Engineer: Which surface does this nanobody cover on the bacterial UPF0235 protein COZ71_02650?

The target sequence: MKTLYLNIKLQPSASKNEIVGQEGQFIRVRVQSPPVDGKANKALINLLAKELGVKKAQVSIISGQTSRMKRVQVQVEDGA

The starting nanobody: EVQLVESGGGLVQPGGSLRLSCAASGFTSSIHTMGWFRQAPGQEREFVALIRTLIGYIDYSDSAKGRFTISRDNAKNTVYLQMNSLKPEDTGVYFCAASTTIRLLRLAGNLAYWGQGTQVTVSS

Structure prediction before any mutation:
């Protein structure tokens, strides 16, 4: 198991869920979910898990739970 | 037409250095992952080094750590492998590989595009 750290700039309430690309030191991500009751954070975790091909349990927001600027931890199986 | 073209292989004495290059052309999508694999005669192709640019991830095999450095020039879609302190067991054909996805899939089966290889021979 290896740990990967991603710096995410999250845009909630967008027209679709997508990983847009690199913006400086951040990966810009858009999600349809509103930024309430953790919905946008859940949508981010789901999207990252899907696009990276990992289980949702492998993806955690470790800082920035209430901020658009988030640090995300991804547990990666050896040999990825 | 999508192509990966390796260069920089050759014959070198033990302890020597080589710098491999792999130029990518013909891709219509961004290349998010590039890496190097090698194969000695009668052996399976083995992982050497990988760089995943979008997510800022670099990985090396145990045999490459501390001796080899992978780097990438994104403007040229070119990946490099600086190989120092070369040993006879580093001898083999070195293949460049690439993927246009960010998927963290297992090893060689995750890389859809492959070059034809460049020979590296480490011998006294």
């Amino acid at each position: 198991m290896k740990t990967l750290y991603l710096n995410i700039k999250l845009q909630p309430s967008a027209s679709k869920n997508e990983i847009v690309g690199q913006e400086g030191q951040f990966i810009r991500v858009r999600v349809q979910s509103p930024p309430v009751d953790g919905k946008a954070n859940k949508a981010l975790i789901n999207l990252l898990a899907k696009e990276l091909g990992v289980k949702k349990a492998q993806v955690s927001i470790i800082s920035g739970q209430t901020s658009r600027m988030k640090r995300v931890q991804v547990q990666v199986e050896d040999g990825a | 037409e999508v192509q990966l073209v390796e260069s920089g292989g050759g014959l070198v004495q033990p302890g020597g250095s080589l710098r491999l290059s792999c130029a990518a052309s013909g891709f219509t999508s961004s290349i998010h992952t590039m890496g190097w694999f090698r194969q000695a005669p009668g052996q399976e192709r083995e992982f050497v080094a990988l760089i995943r640019t979008l997510i800022g991830y670099i990985d090396y095999s145990d045999s490459a750590k501390g001796r080899f450095t992978i780097s990438r020039d994104n403007a040229k879609n070119t990946v490099y492998l600086q190989m120092n302190s070369l040993k006879p067991e580093d001898t083999g054909v070195y293949f460049c590989a690439a993927s246009t996805t960010i998927r963290l899939l297992r090893l060689a089966g995750n890389l859809a595009y492959w070059g034809q290889g460049t020979q590296v021979t480490v011998s006294s």

Analyst: It covers several strands and the end of a helix, using its CDR2 and CDR3 loops. Every structure and binding verdict here is computed, not measured. Numbering runs sequentially along each chain, without an antibody scheme.

Engineer: Hypothetically, would Leu54Asn in the binder's CDR2 make binding worse or better?

Analyst: Worse, by prediction. Leu54 rests against target Gly21, Gln22 and Ile27, a patch that probably prefers a nonpolar partner. The variant cannot be placed reliably, so its contacts are unknown.

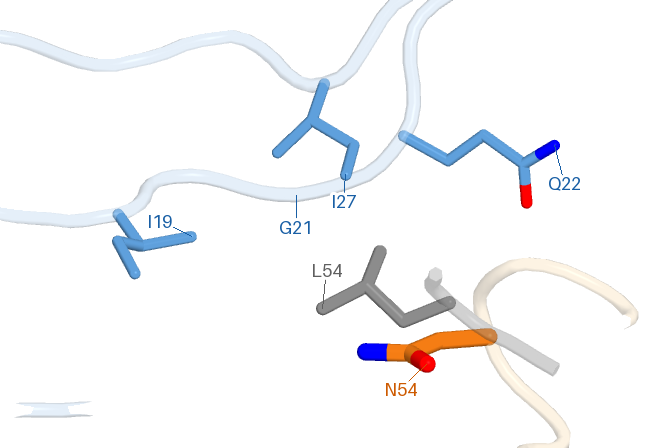
Leu54Asn overlaid on the earlier pose, with the old side chain gray, the new one orange, and target Ile19, Gly21, Gln22 and Ile27 blue. These views use one predicted model apiece and draw its polar contacts as dashes; the text follows the consensus of the predictions, so the two can differ.

Engineer: Does Arg52Lys/Leu105Gly give the target a stronger partner?

Analyst: Yes, a far stronger predicted partner, and the new baseline. In CDR2, Arg52 grazes target Ala80, while Lys52 has no stable contact. In CDR3, Gly105 gains a backbone hydrogen bond to Ala80 that leucine lacks. Binder Ile58 also gains a backbone bond to target Lys2. Neither mutation can be credited alone.

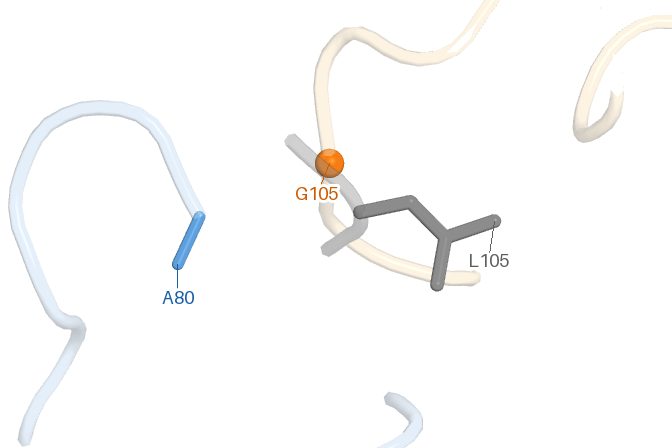
Leu105Gly beside target Ala80.

Engineer: Would you expect Leu107Arg in CDR3 to help engagement?

Analyst: Yes, it is expected to help, and it carries forward. Contacts don't explain why: neither residue steadily touches the target, and Gly105 loses its bond to target Ala80.

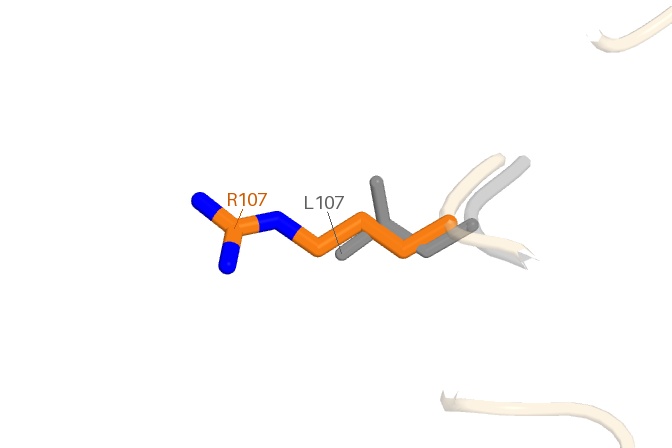
Leu107Arg, with no target residue close enough to draw.

Engineer: True or false: Arg106Tyr in CDR3 weakens binding.

Analyst: True, in the predictions. Arg106 lies against target Gly79, whereas tyrosine meets Ala80 instead. This end of the target may suit a flexible, charged side chain better than a ring.

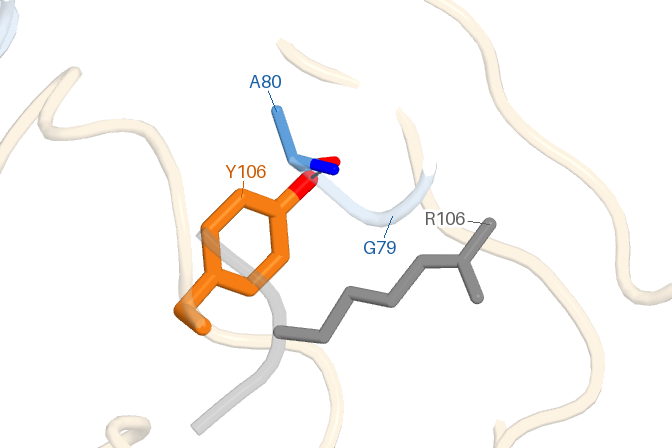
Arg106Tyr with target Gly79 and Ala80.

Engineer: Which binds more tightly, the CDR3 variant Ile102Trp or the baseline?

Analyst: The baseline, as modelled. Ile102 sits against target helix residues Glu51 and Leu52. Tryptophan keeps Glu51 but trades Leu52 for Ile19, and binder Leu54 and Arg103 lose contacts while others appear. Its bulk may unsettle both loops.

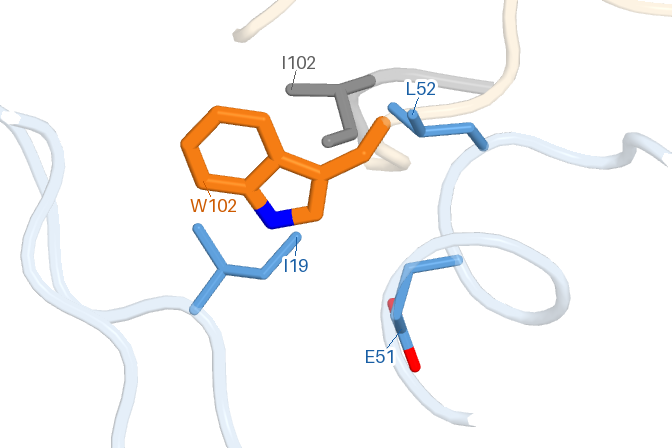
Ile102Trp with target Ile19, Glu51 and Leu52.

Engineer: Would Ile58Glu in CDR2 hurt the binder's grip?

Analyst: No, predicted binding holds steady, and the baseline keeps isoleucine. Both residues hydrogen-bond to target Lys2 through their backbone, which probably makes the side chain unimportant.

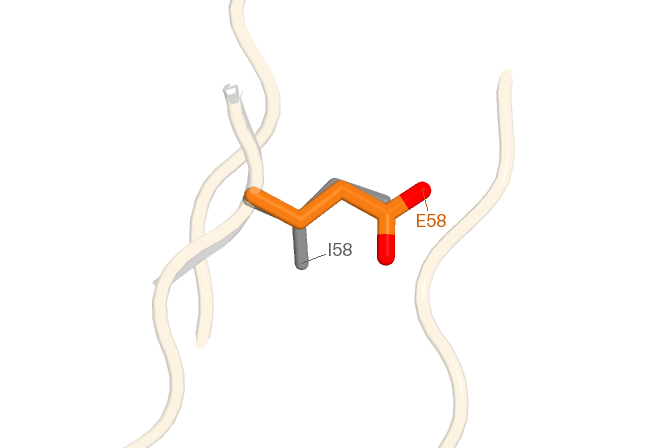
Ile58Glu, with no target residue drawn.

Engineer: Would Leu104Gln in CDR3 make binding worse or better?

Analyst: Far worse, by prediction. Glutamine preserves the backbone hydrogen bond to target Leu52 and the contact with Val76, but no longer packs against Leu52. A polar amide seems a poor match for these hydrophobic residues.

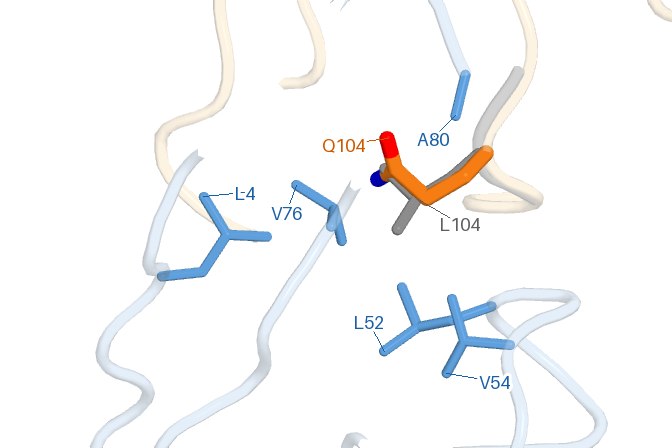
Leu104Gln among target Leu4, Leu52, Val54, Val76 and Ala80.

Engineer: Does Ile55Leu in CDR2 make a stronger partner than the baseline?

Analyst: No, an equivalent one computationally, so it is not kept. Both side chains touch target Leu4 and Leu6, and leucine also reaches Leu52. Similar size and hydrophobicity probably make them interchangeable.

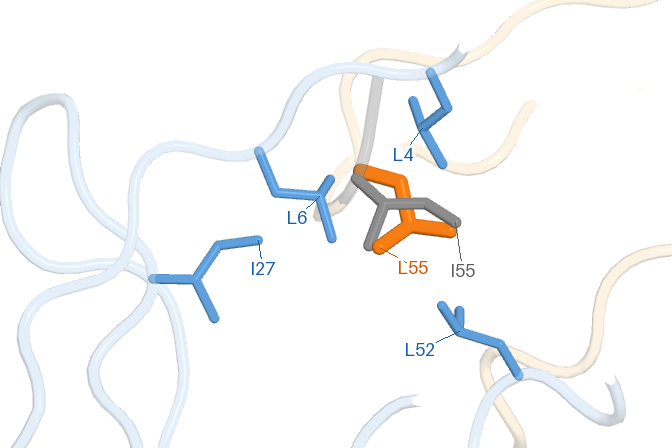
Ile55Leu with target Leu4, Leu6, Ile27 and Leu52.

Engineer: Should Lys52Tyr in CDR2 help the binder engage?

Analyst: Yes, predicted engagement improves, and Tyr52 joins the baseline. The contacts leave this unexplained. Neither residue touches the target consistently, while binder Ile55 loses target Leu4 and binder Ile58 loses its bond to target Lys2.

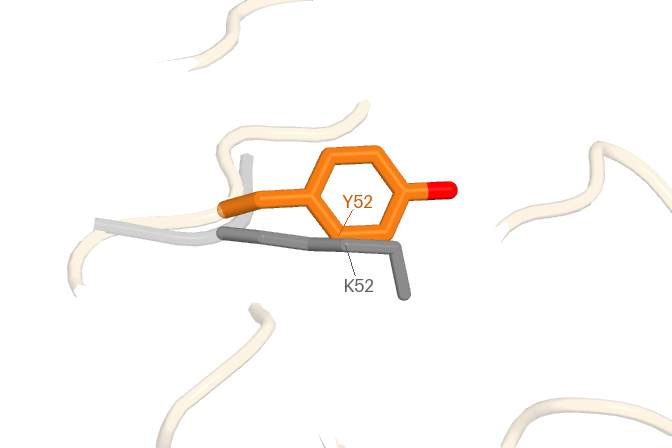
Lys52Tyr, with no target residue within drawing range.

Engineer: True or false: Leu104Gly makes a weaker binder.

Analyst: True, it is predicted to be far weaker. Glycine removes the side chain that nestles against target Leu52 and Val76, and no trustworthy pose emerges. Together with the glutamine result, this suggests that Leu104 is a hydrophobic anchor.

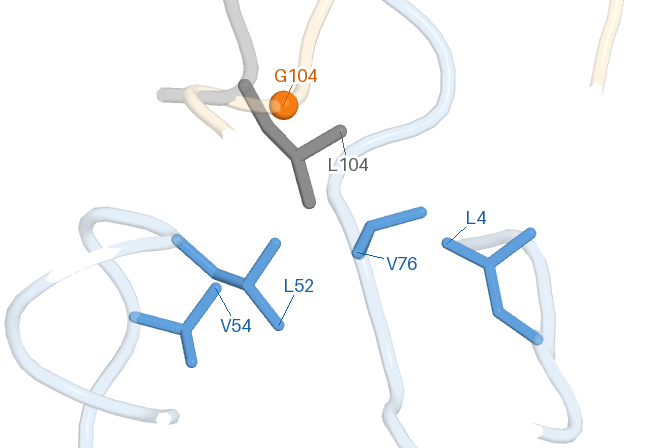
Leu104Gly with target Leu4, Leu52, Val54 and Val76.

Engineer: Compare Ile55Phe with the baseline: which binds more tightly?

Analyst: The baseline is expected to. Ile55 now touches only target Leu6, and phenylalanine adds Leu4, Ile27 and Leu52. Binder Asp59 gains a salt bridge to target Lys2, but binder Leu104 loses target Val76. The larger ring may disturb that anchor.

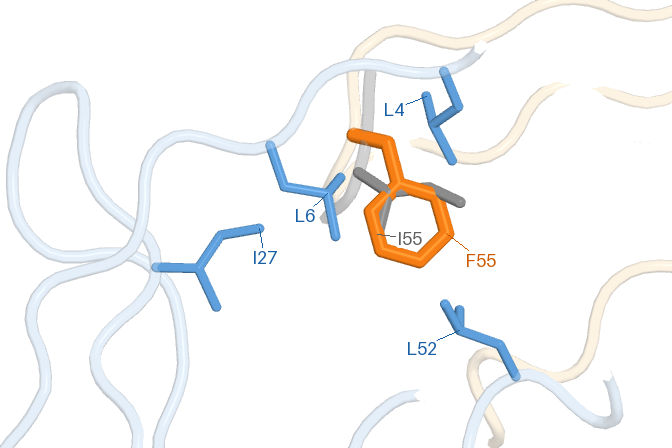
Ile55Phe among target Leu4, Leu6, Ile27 and Leu52.

Engineer: Would Leu54Ala hurt the grip?

Analyst: Yes, it weakens modelled binding. Leucine's packing against target Gly21, Gln22 and Ile27 gives way to backbone hydrogen bonds from binder Ala54 and Gly56 to Gln22. These and other gains apparently cannot replace the larger nonpolar side chain.

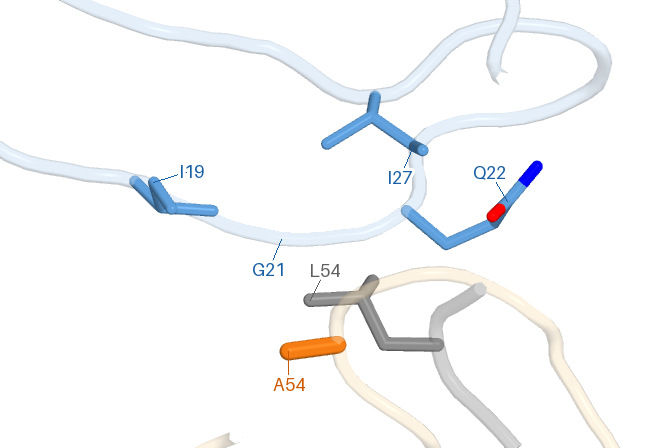
Leu54Ala with target Ile19, Gly21, Gln22 and Ile27.

Engineer: Hypothetically, is binding worse or better with Gly109Glu in CDR3?

Analyst: Neither, by prediction, so glycine stays. Neither residue has a lasting target contact, which may explain the tolerance. Binder Ile55 reaches target Leu52 and binder Arg106 gains a backbone bond to target Ala80, without evident benefit.

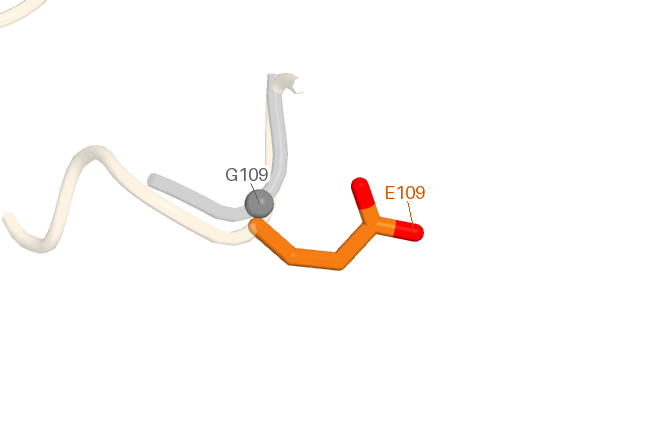
Gly109Glu, with no target residue near enough to show.

Engineer: Does Tyr57Ser/Ile102Val give the target a stronger partner?

Analyst: No, a weaker predicted one. In CDR2, Tyr57 lies across target Lys2 and Leu4, whereas serine only brushes Leu4. Binder Ile102 now touches target Ile19, Glu51 and Leu52, and valine misses Ile19. Both mutations reduce packing, so either or both could be responsible.

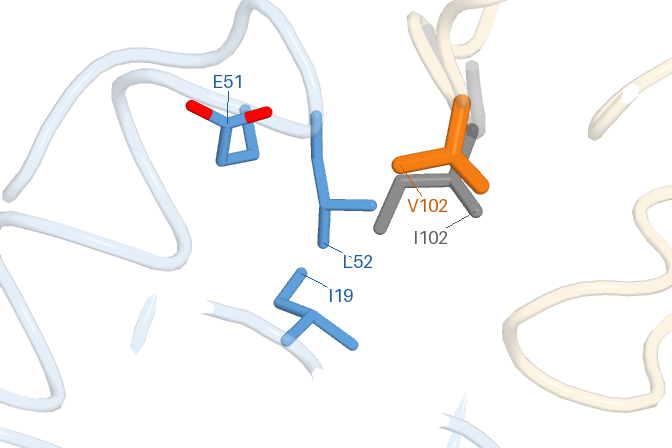
Ile102Val with target Ile19, Glu51 and Leu52.

Engineer: Would you expect Ile102His to help engagement?

Analyst: No, it is expected to hinder it. Histidine retains target Ile19 but leaves Glu51 and Leu52, and CDR2's contacts rearrange. As with tryptophan, a ring seems to fit this helix less well than isoleucine.

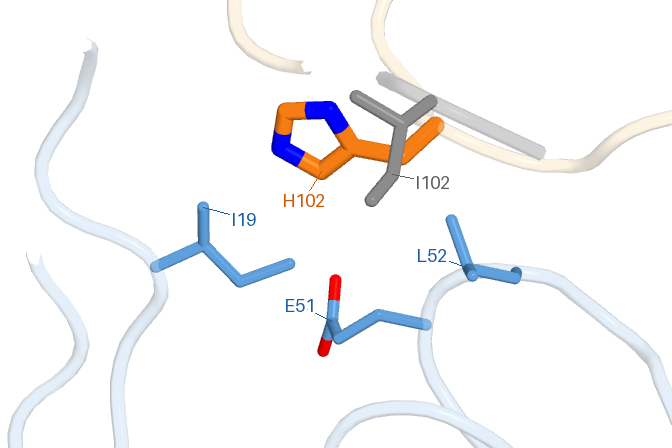
Ile102His beside target Ile19, Glu51 and Leu52.

Engineer: True or false: Ile55Thr weakens binding.

Analyst: True, as computed. Threonine still touches target Leu6, but brings a hydroxyl to a hydrophobic surface. Binder Leu104 also loses target Val76, as with phenylalanine, suggesting that position 55 helps seat it.

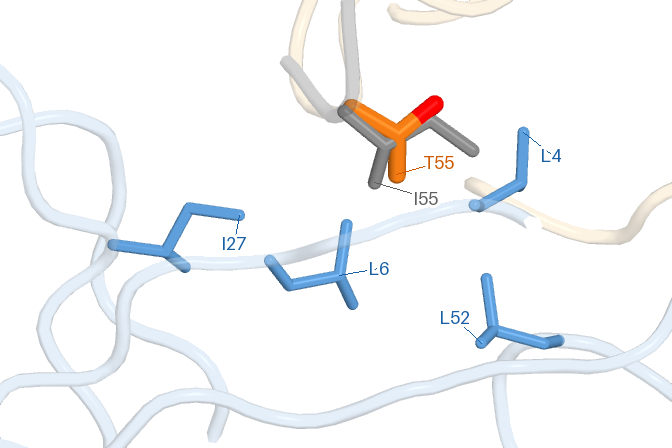
Ile55Thr with target Leu4, Leu6, Ile27 and Leu52.

Engineer: Which binds more tightly, Arg106Pro or the baseline?

Analyst: The baseline, by prediction. Proline keeps the contact with target Gly79, but CDR2 shifts: Leu54 trades target Gln22 and Ile27 for Ile19, and binder Tyr57 leaves target Lys2. Proline's rigidity or the lost charge may alter how the binder sits.

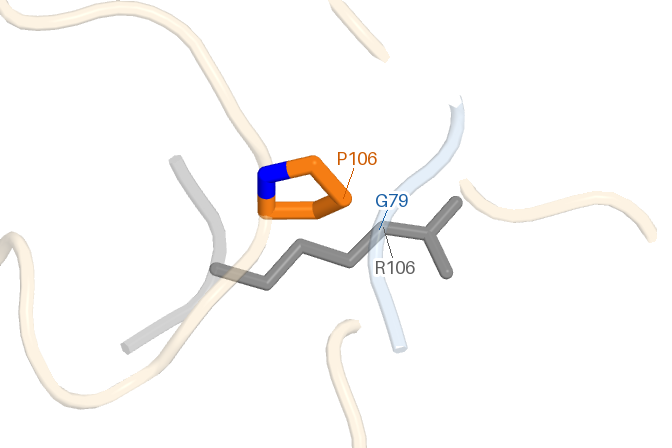
Arg106Pro beside target Gly79.

Engineer: Which design ranks best overall?

Analyst: The one carrying Arg52Tyr/Leu105Gly/Leu107Arg relative to the start. Its predicted binding is far better, and its interface is modelled with confidence.

Its sequence: EVQLVESGGGLVQPGGSLRLSCAASGFTSSIHTMGWFRQAPGQEREFVALIYTLIGYIDYSDSAKGRFTISRDNAKNTVYLQMNSLKPEDTGVYFCAASTTIRLGRRAGNLAYWGQGTQVTVSS

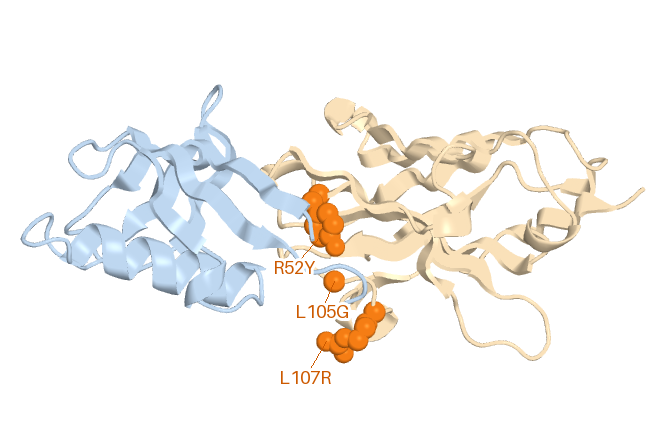
The final complex, with the target pale blue, the binder pale orange and the side chains that differ from the start as orange spheres.

Engineer: What does this target want from a binder?

Analyst: The predictions favor medium-sized aliphatic side chains at the core. The clearest case is binder Leu104, against target Leu52 and Val76. Binder Ile102 covers target Ile19, Glu51 and Leu52, while the backbones of binder Arg103 and Leu104 hydrogen-bond to the end of that helix.

In CDR2, they favor Leu54 against target Gly21, Gln22 and Ile27, and isoleucine or leucine at 55 against target Leu6. Binder Tyr57 covers target Lys2 and Leu4, though its contribution is not isolated.

Around that core, they favor Arg106 beside target Gly79, along with binder Tyr52 and Arg107, whose benefits the contacts don't explain. Gly105 is supported only as part of a pair, and positions 58 and 109 tolerate glutamate.

They disfavor polar or tiny residues at binder positions 54 and 104, rings at 55 and 102, threonine at 55, and tyrosine or proline at 106. Extra contacts elsewhere do not appear to compensate for disturbed hydrophobic packing.